Scientist: The target is the transcriptional regulator MraZ from Meiothermus: MTGEHHYALDEKGRLLLPKAFRDELRDGLVITRGLEGCLYGFPLVAWQRVEAELAQLPITNPKAAALARFLIGGALKGRLDAAGRTTLTPQLLSHADIREEVVIIGMKNRFELWSPGRWSEELARLTSPQAQRDGLELIQTFLR

The starting design is a 64-residue minibinder: QRSFAEEAADVLQALLRIFADDFEGFDEDLFDAVEELVADDPDSPLNIFQIMQSYARLLALQRQ

Structure prediction before any mutation:
Amino acid sequence: MTGEHHYALDEKGRLLLPKAFRDELRDGLVITRGLEGCLYGFPLVAWQRVEAELAQLPITNPKAAALARFLIGGALKGRLDAAGRTTLTPQLLSHADIREEVVIIGMKNRFELWSPGRWSEELARLTSPQAQRDGLELIQTFLR
Amino acid sequence: QRSFAEEAADVLQALLRIFADDFEGFDEDLFDAVEELVADDPDSPLNIFQIMQSYARLLALQRQ
């Protein structure tokens, strides 16, 4: 799942997903709260791995418990309708400050949903020289 | 007696595993180094995660 896509909620709060995403989502999807004030979207298979990783965290770790409540407690499991739409709850829309317009970002094996205003702020931060240097230094230290 | 740093390192390691597919490969030594990173700065794990996610979004935009 790739690219930046600009859609809008319909009158019933339904969001059409890009046609290119629908094959990966045919068996179900999960939408939950994102840590950055967006929404995370997962194919059902990818969500099962998220749950498995959270379950391995020590039950006595309060930060781990808070993360699990945030991601699992906010999760909406659903399916695409015949037109390729999914419904978002008022709680999820409020978390991401989504009113009508939605920016959909493909993240390879998942996607993100952003309000246009928050996405614009994120892009400004991402393209700053400081953020690019900091991200490259971190990734070069730990990914290569 | 678990420190804030040790609790944060557990969470950072879980986040790195959950979101590993956002990158073209994690160095396995990353999970071994997480404890050392967190020991110097208890807020470092959240900053590390946010920087990594920002980089993943930048890569996603370049892939279009």

What does the site look like?

Colleague: Binder helix 1 lies against hydrophobic target residues including Tyr40, Val50, Leu54 and Leu67. The following loop and helix 2 reach target Phe142, while helix 3 meets target Leu138 and an acidic cluster of Glu36, Glu112 and Glu122. All structures and binding effects here are computed predictions, not experimental measurements.

Scientist: Take the best design so far as the parent sequence. Does I51V weaken its interaction with the target?

Colleague: No, the predicted interaction is essentially unaffected. In helix 3, the smaller valine still rests against target Leu138 and also meets Asp134, so the extra carbon seems dispensable. The parent sequence keeps Ile51.

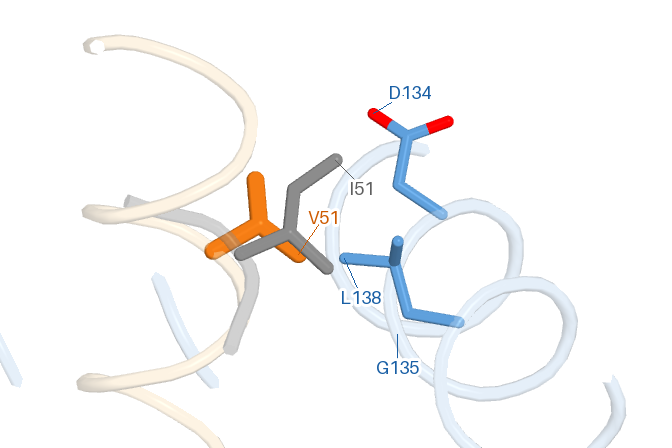
I51V, with the old side chain gray, the new one orange, and target Asp134, Gly135 and Leu138 blue. Dashes in these pictures mark polar contacts in a single prediction; the text goes by what most predictions agree on, which may be fewer bonds.

Scientist: How does predicted affinity change with I18F?

Colleague: It falls. Binder Ile18, in helix 1, nestles among target Val50, Glu53 and Leu54. The mutant cannot be placed reliably, but a phenyl ring may be too bulky there. Isoleucine stays.

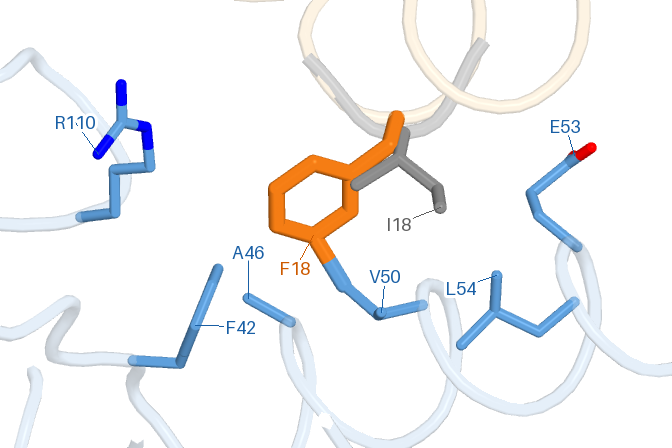
I18F with target Val50, Glu53, Leu54 and neighbors.

Scientist: After L30A, how well does the binder bind?

Colleague: Probably about as well as before. This loop position touches target Phe142 with either side chain. Binder Phe26 and Val34 gain contact with that ring as Ala33 loses it, perhaps compensating for the trimmed leucine. The substitution is not kept.

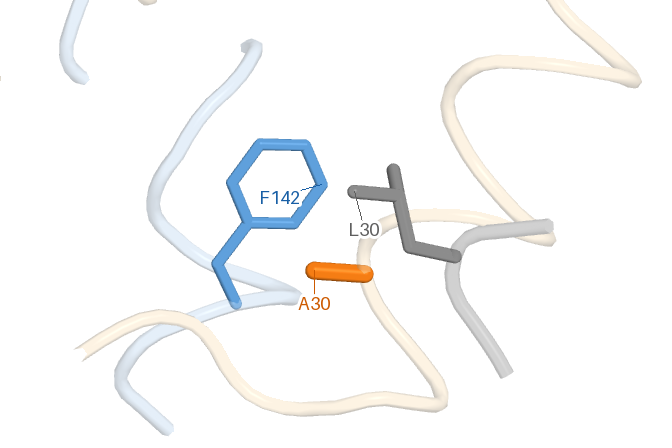
L30A with target Phe142, the old binder laid onto the new pose.

Scientist: Does the L15I mutant outperform the parent sequence?

Colleague: No, it is predicted to underperform. Leu15, in binder helix 1, lies against target Leu35 and Leu67. The mutant's placement is uncertain, but isoleucine is equally large and branches nearer the backbone, which suggests that shape matters. Leucine remains.

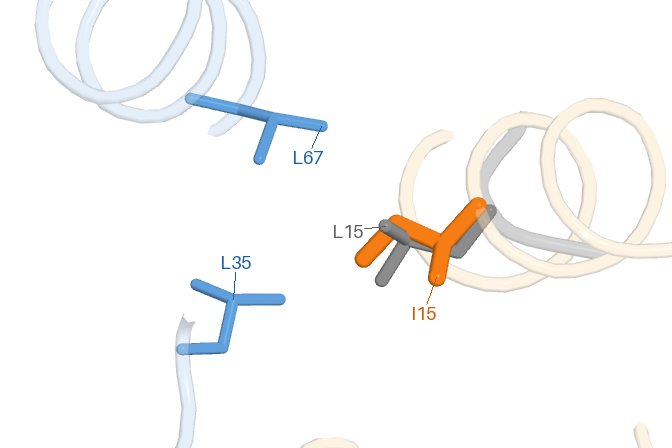
L15I with target Leu35 and Leu67.

Scientist: Is E28P positive, negative or null for affinity?

Colleague: Positive, most likely. Neither residue at this loop position touches the target consistently, and binder Met52 and Arg57 lose contact with target Leu138 and Trp119, respectively, so contacts don't explain the gain. Proline might stiffen the loop in a useful shape. This mutant becomes the parent sequence.

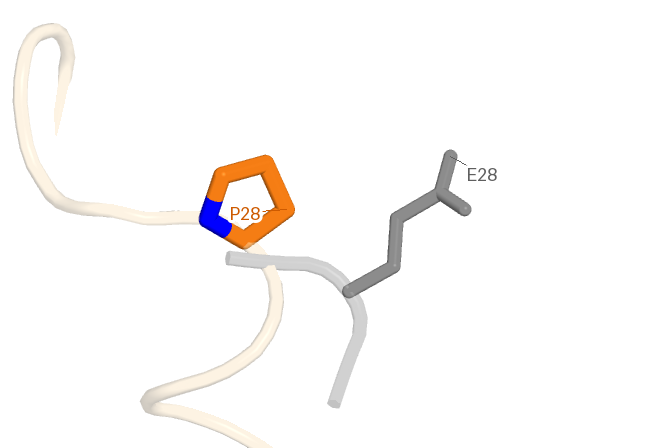
E28P, with the old binder laid onto the new pose.

Scientist: Does A60G weaken the interaction?

Colleague: Yes, the predicted interaction is much weaker. Ala60, in binder helix 3, only grazes target Gly106 and Met107, and the mutant has no dependable pose. Glycine's flexibility may destabilize the helix, so alanine is retained.

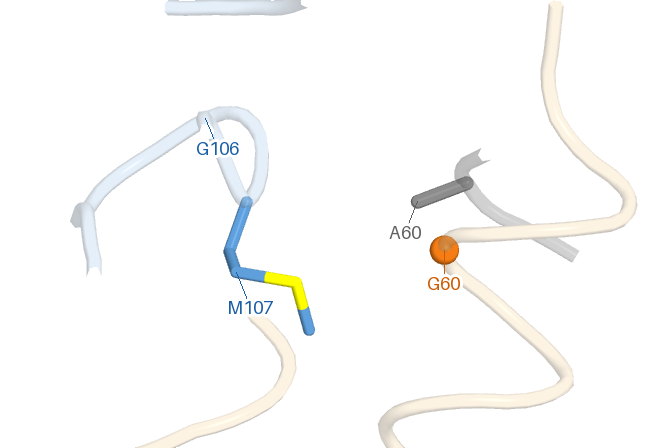
A60G with target Gly106 and Met107, the mutant laid onto the earlier pose.

Scientist: Describe the change in predicted affinity with F19Y.

Colleague: It falls sharply. Phe19, in binder helix 1, sits against target Tyr40, Phe42 and Arg110. Where tyrosine would settle is unclear, but its hydroxyl may not fit a space closely matched to phenylalanine. The substitution is dropped.

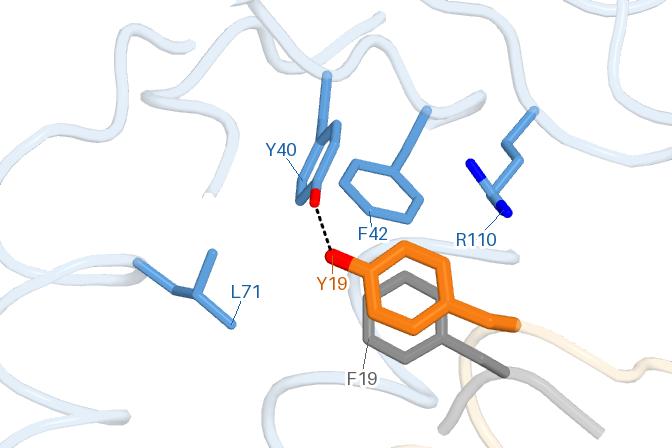
F19Y with target Tyr40, Phe42, Leu71 and Arg110.

Scientist: How well does the binder bind after F49I?

Colleague: Probably better than before. In helix 3, phenylalanine leans on target Leu35, whereas isoleucine just brushes it. Nearby, binder Gln50, Ile51 and Tyr55 gain contacts with target Glu36, Ile139 and Leu136, respectively, though others vanish, including binder Phe19 against target Phe42. The smaller side chain may let the helix settle differently. F49I joins E28P in the parent sequence.

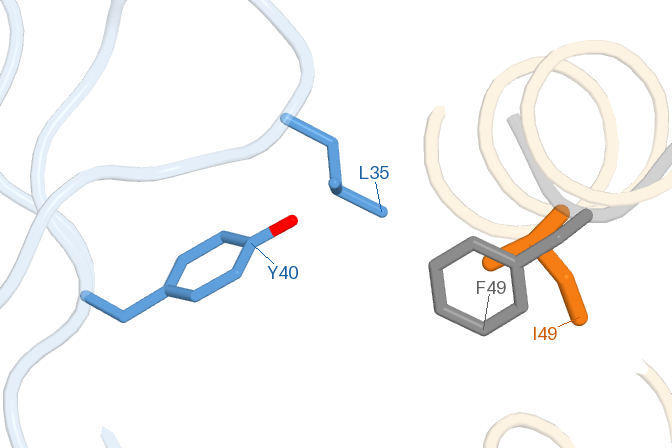
F49I with target Leu35 and Tyr40.

Scientist: Is it fair to say that L15Y outperforms that parent sequence?

Colleague: No, it is predicted to underperform badly. Binder Leu15 now rests on target Leu67, and tyrosine yields no trustworthy arrangement. With both isoleucine and a large polar ring disfavored, this spot appears to suit leucine's particular shape, and leucine stays.

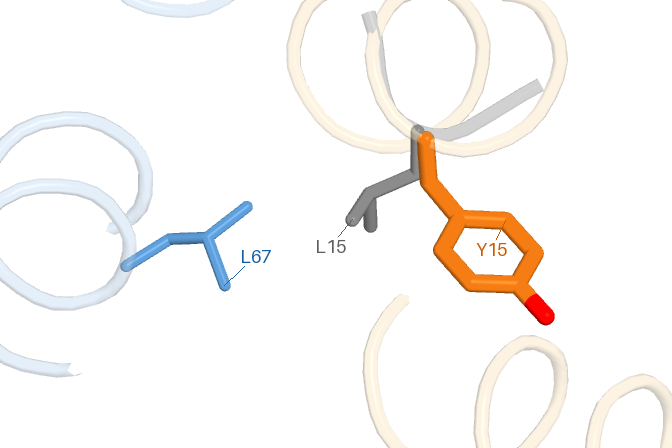
L15Y with target Leu67.

Scientist: Rate V11A as positive, negative or null for affinity.

Colleague: Strongly negative, most likely. Val11, in binder helix 1, touches target Lys63 and Ala64, while alanine reaches only the lysine. Farther away, binder Asp27 and Ala33 lose target Phe142, although binder Met52 gains it. Valine's two methyl groups may help seat the helix, and it is retained.

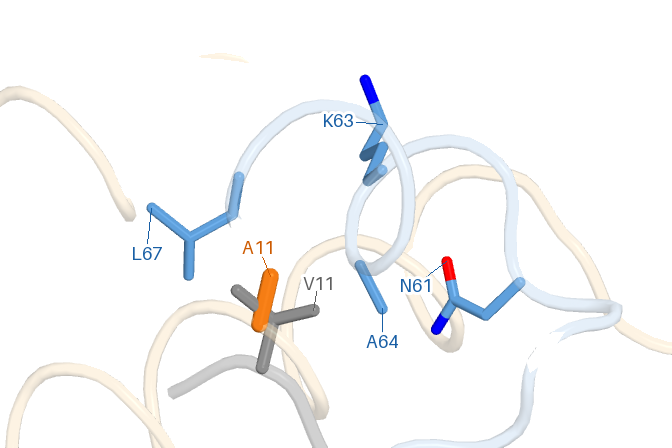
V11A with target Asn61, Lys63, Ala64 and Leu67.

Scientist: Does F19I weaken the interaction?

Colleague: Yes, greatly, according to the prediction. The binder's ring lies against target Tyr40 and Arg110, and the mutant cannot be positioned with confidence. Isoleucine is hydrophobic but lacks the flat face that may suit those neighbors. It is not adopted.

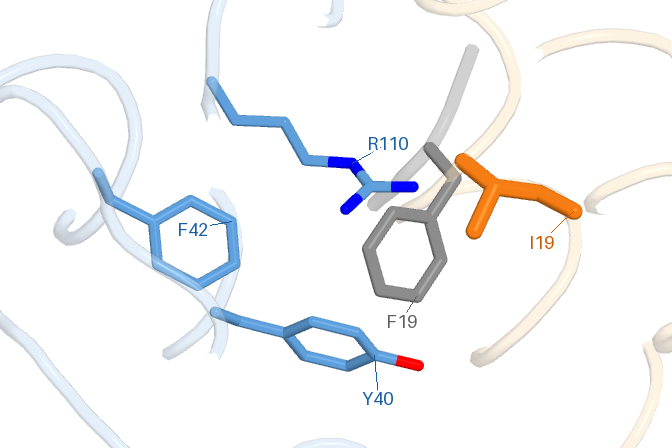
F19I with target Tyr40, Phe42 and Arg110.

Scientist: What happens to predicted affinity with F19W?

Colleague: It drops steeply. Tryptophan could offer target Tyr40 and Arg110 a larger aromatic face, yet no reliable pose emerges. Together, the substitutions here suggest a need for phenylalanine's size and shape, so binder Phe19 stays.

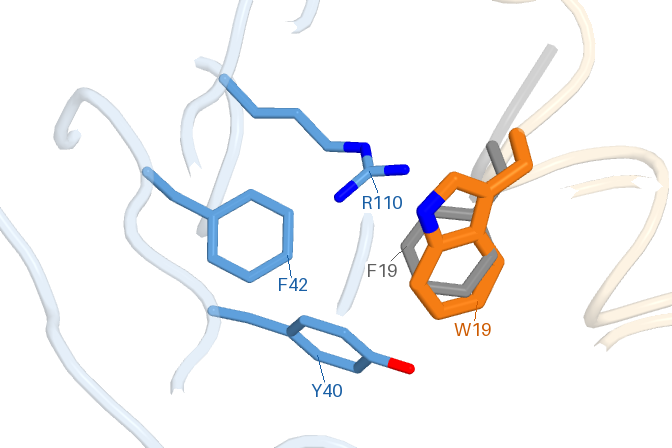
F19W with target Tyr40, Phe42 and Arg110.

Scientist: After E24D, how well does the binder bind?

Colleague: Probably far less well. Both acids form a salt bridge from the loop to target Lys108, but binder Phe26, Asp27 and Leu30 lose target Leu143, Phe142 and Ile139, respectively. Some contacts appear elsewhere, yet holding the bridge with a shorter side chain may pull the loop out of place. Glutamate remains.

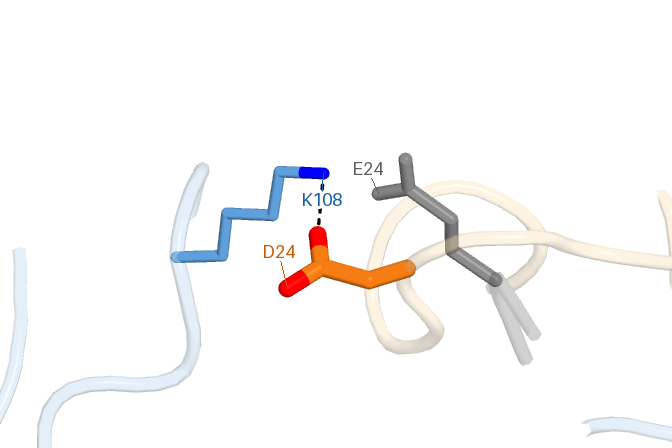
E24D with target Lys108.

Scientist: Does the D27V mutant outperform the parent sequence?

Colleague: No, its predicted binding is far poorer. Asp27, in the binder's loop, touches target Phe142, while valine makes no lasting contact. Binder Leu37 picks up that ring, but binder Leu30 and Ile51 lose target Ile139. Aspartate may support a loop shape that branched valine disfavors, and it stays.

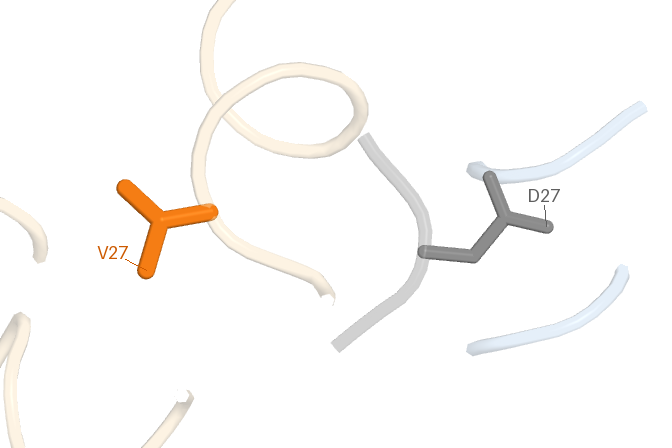
D27V, with the old binder laid onto the new pose.

Scientist: How would you rate D22I for affinity?

Colleague: Very negative, most likely. Asp22 ends binder helix 1 and forms a salt bridge with target Arg110. Isoleucine trades that for contact with target Met107, and the bridge from binder Arg17 to target Glu53 also goes. Hydrophobic contact seems a poor replacement for charge pairing here, so the substitution is set aside.

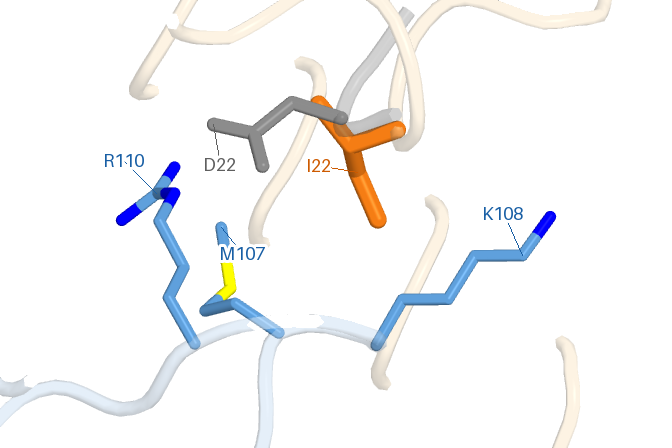
D22I with target Met107, Lys108 and Arg110.

Scientist: Does F31S weaken the interaction?

Colleague: No, the predicted interaction tightens. Phe31, in the binder's loop, has no persistent target contact, and serine only skims target Thr141 and Phe142. However, binder Leu16 and Phe23 gain target Phe142 and Ile139, respectively, and binder Gly25 forms a backbone hydrogen bond with target Arg144. Some contacts go, including the bridge from binder Arg17 to target Glu53. Removing the ring may free the loop to fit better, and F31S is kept.

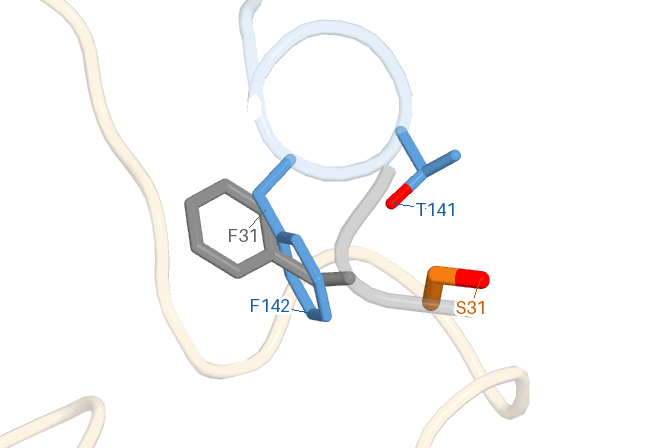
F31S with target Thr141 and Phe142, the old binder laid onto the new pose.

Scientist: Which design is best overall?

Colleague: The one carrying E28P, F31S and F49I, predicted to bind far better than the start: QRSFAEEAADVLQALLRIFADDFEGFDPDLSDAVEELVADDPDSPLNIIQIMQSYARLLALQRQ

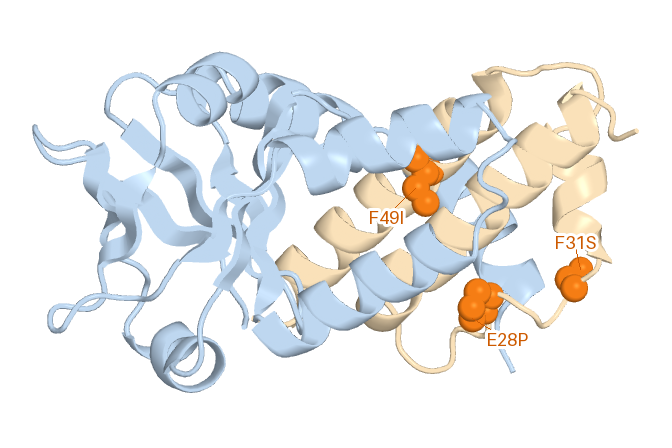
The final complex, with the target pale blue, the binder pale orange and side chains that differ from the start as orange spheres.

Scientist: So what does this target want from a binder?

Colleague: The predictions favor a closely fitted hydrophobic face on binder helix 1: Val11, Leu15, Ile18 and Phe19. They also favor binder Asp22 opposite target Arg110, binder Glu24 at full length opposite target Lys108, and binder Asp27, which in the final design pairs with target Arg144. In helix 3, binder Arg57 meets the acidic cluster and binder Tyr55 lies against target Leu136 and Ile139, though neither position is varied.

The predicted gains come at binder positions with little direct contact: proline at 28, serine at 31 and isoleucine at 49. Positions 30 and 51 tolerate smaller hydrophobic side chains. The predictions argue against resizing or reshaping the helix 1 face, shortening or removing those acids, and putting glycine at position 60.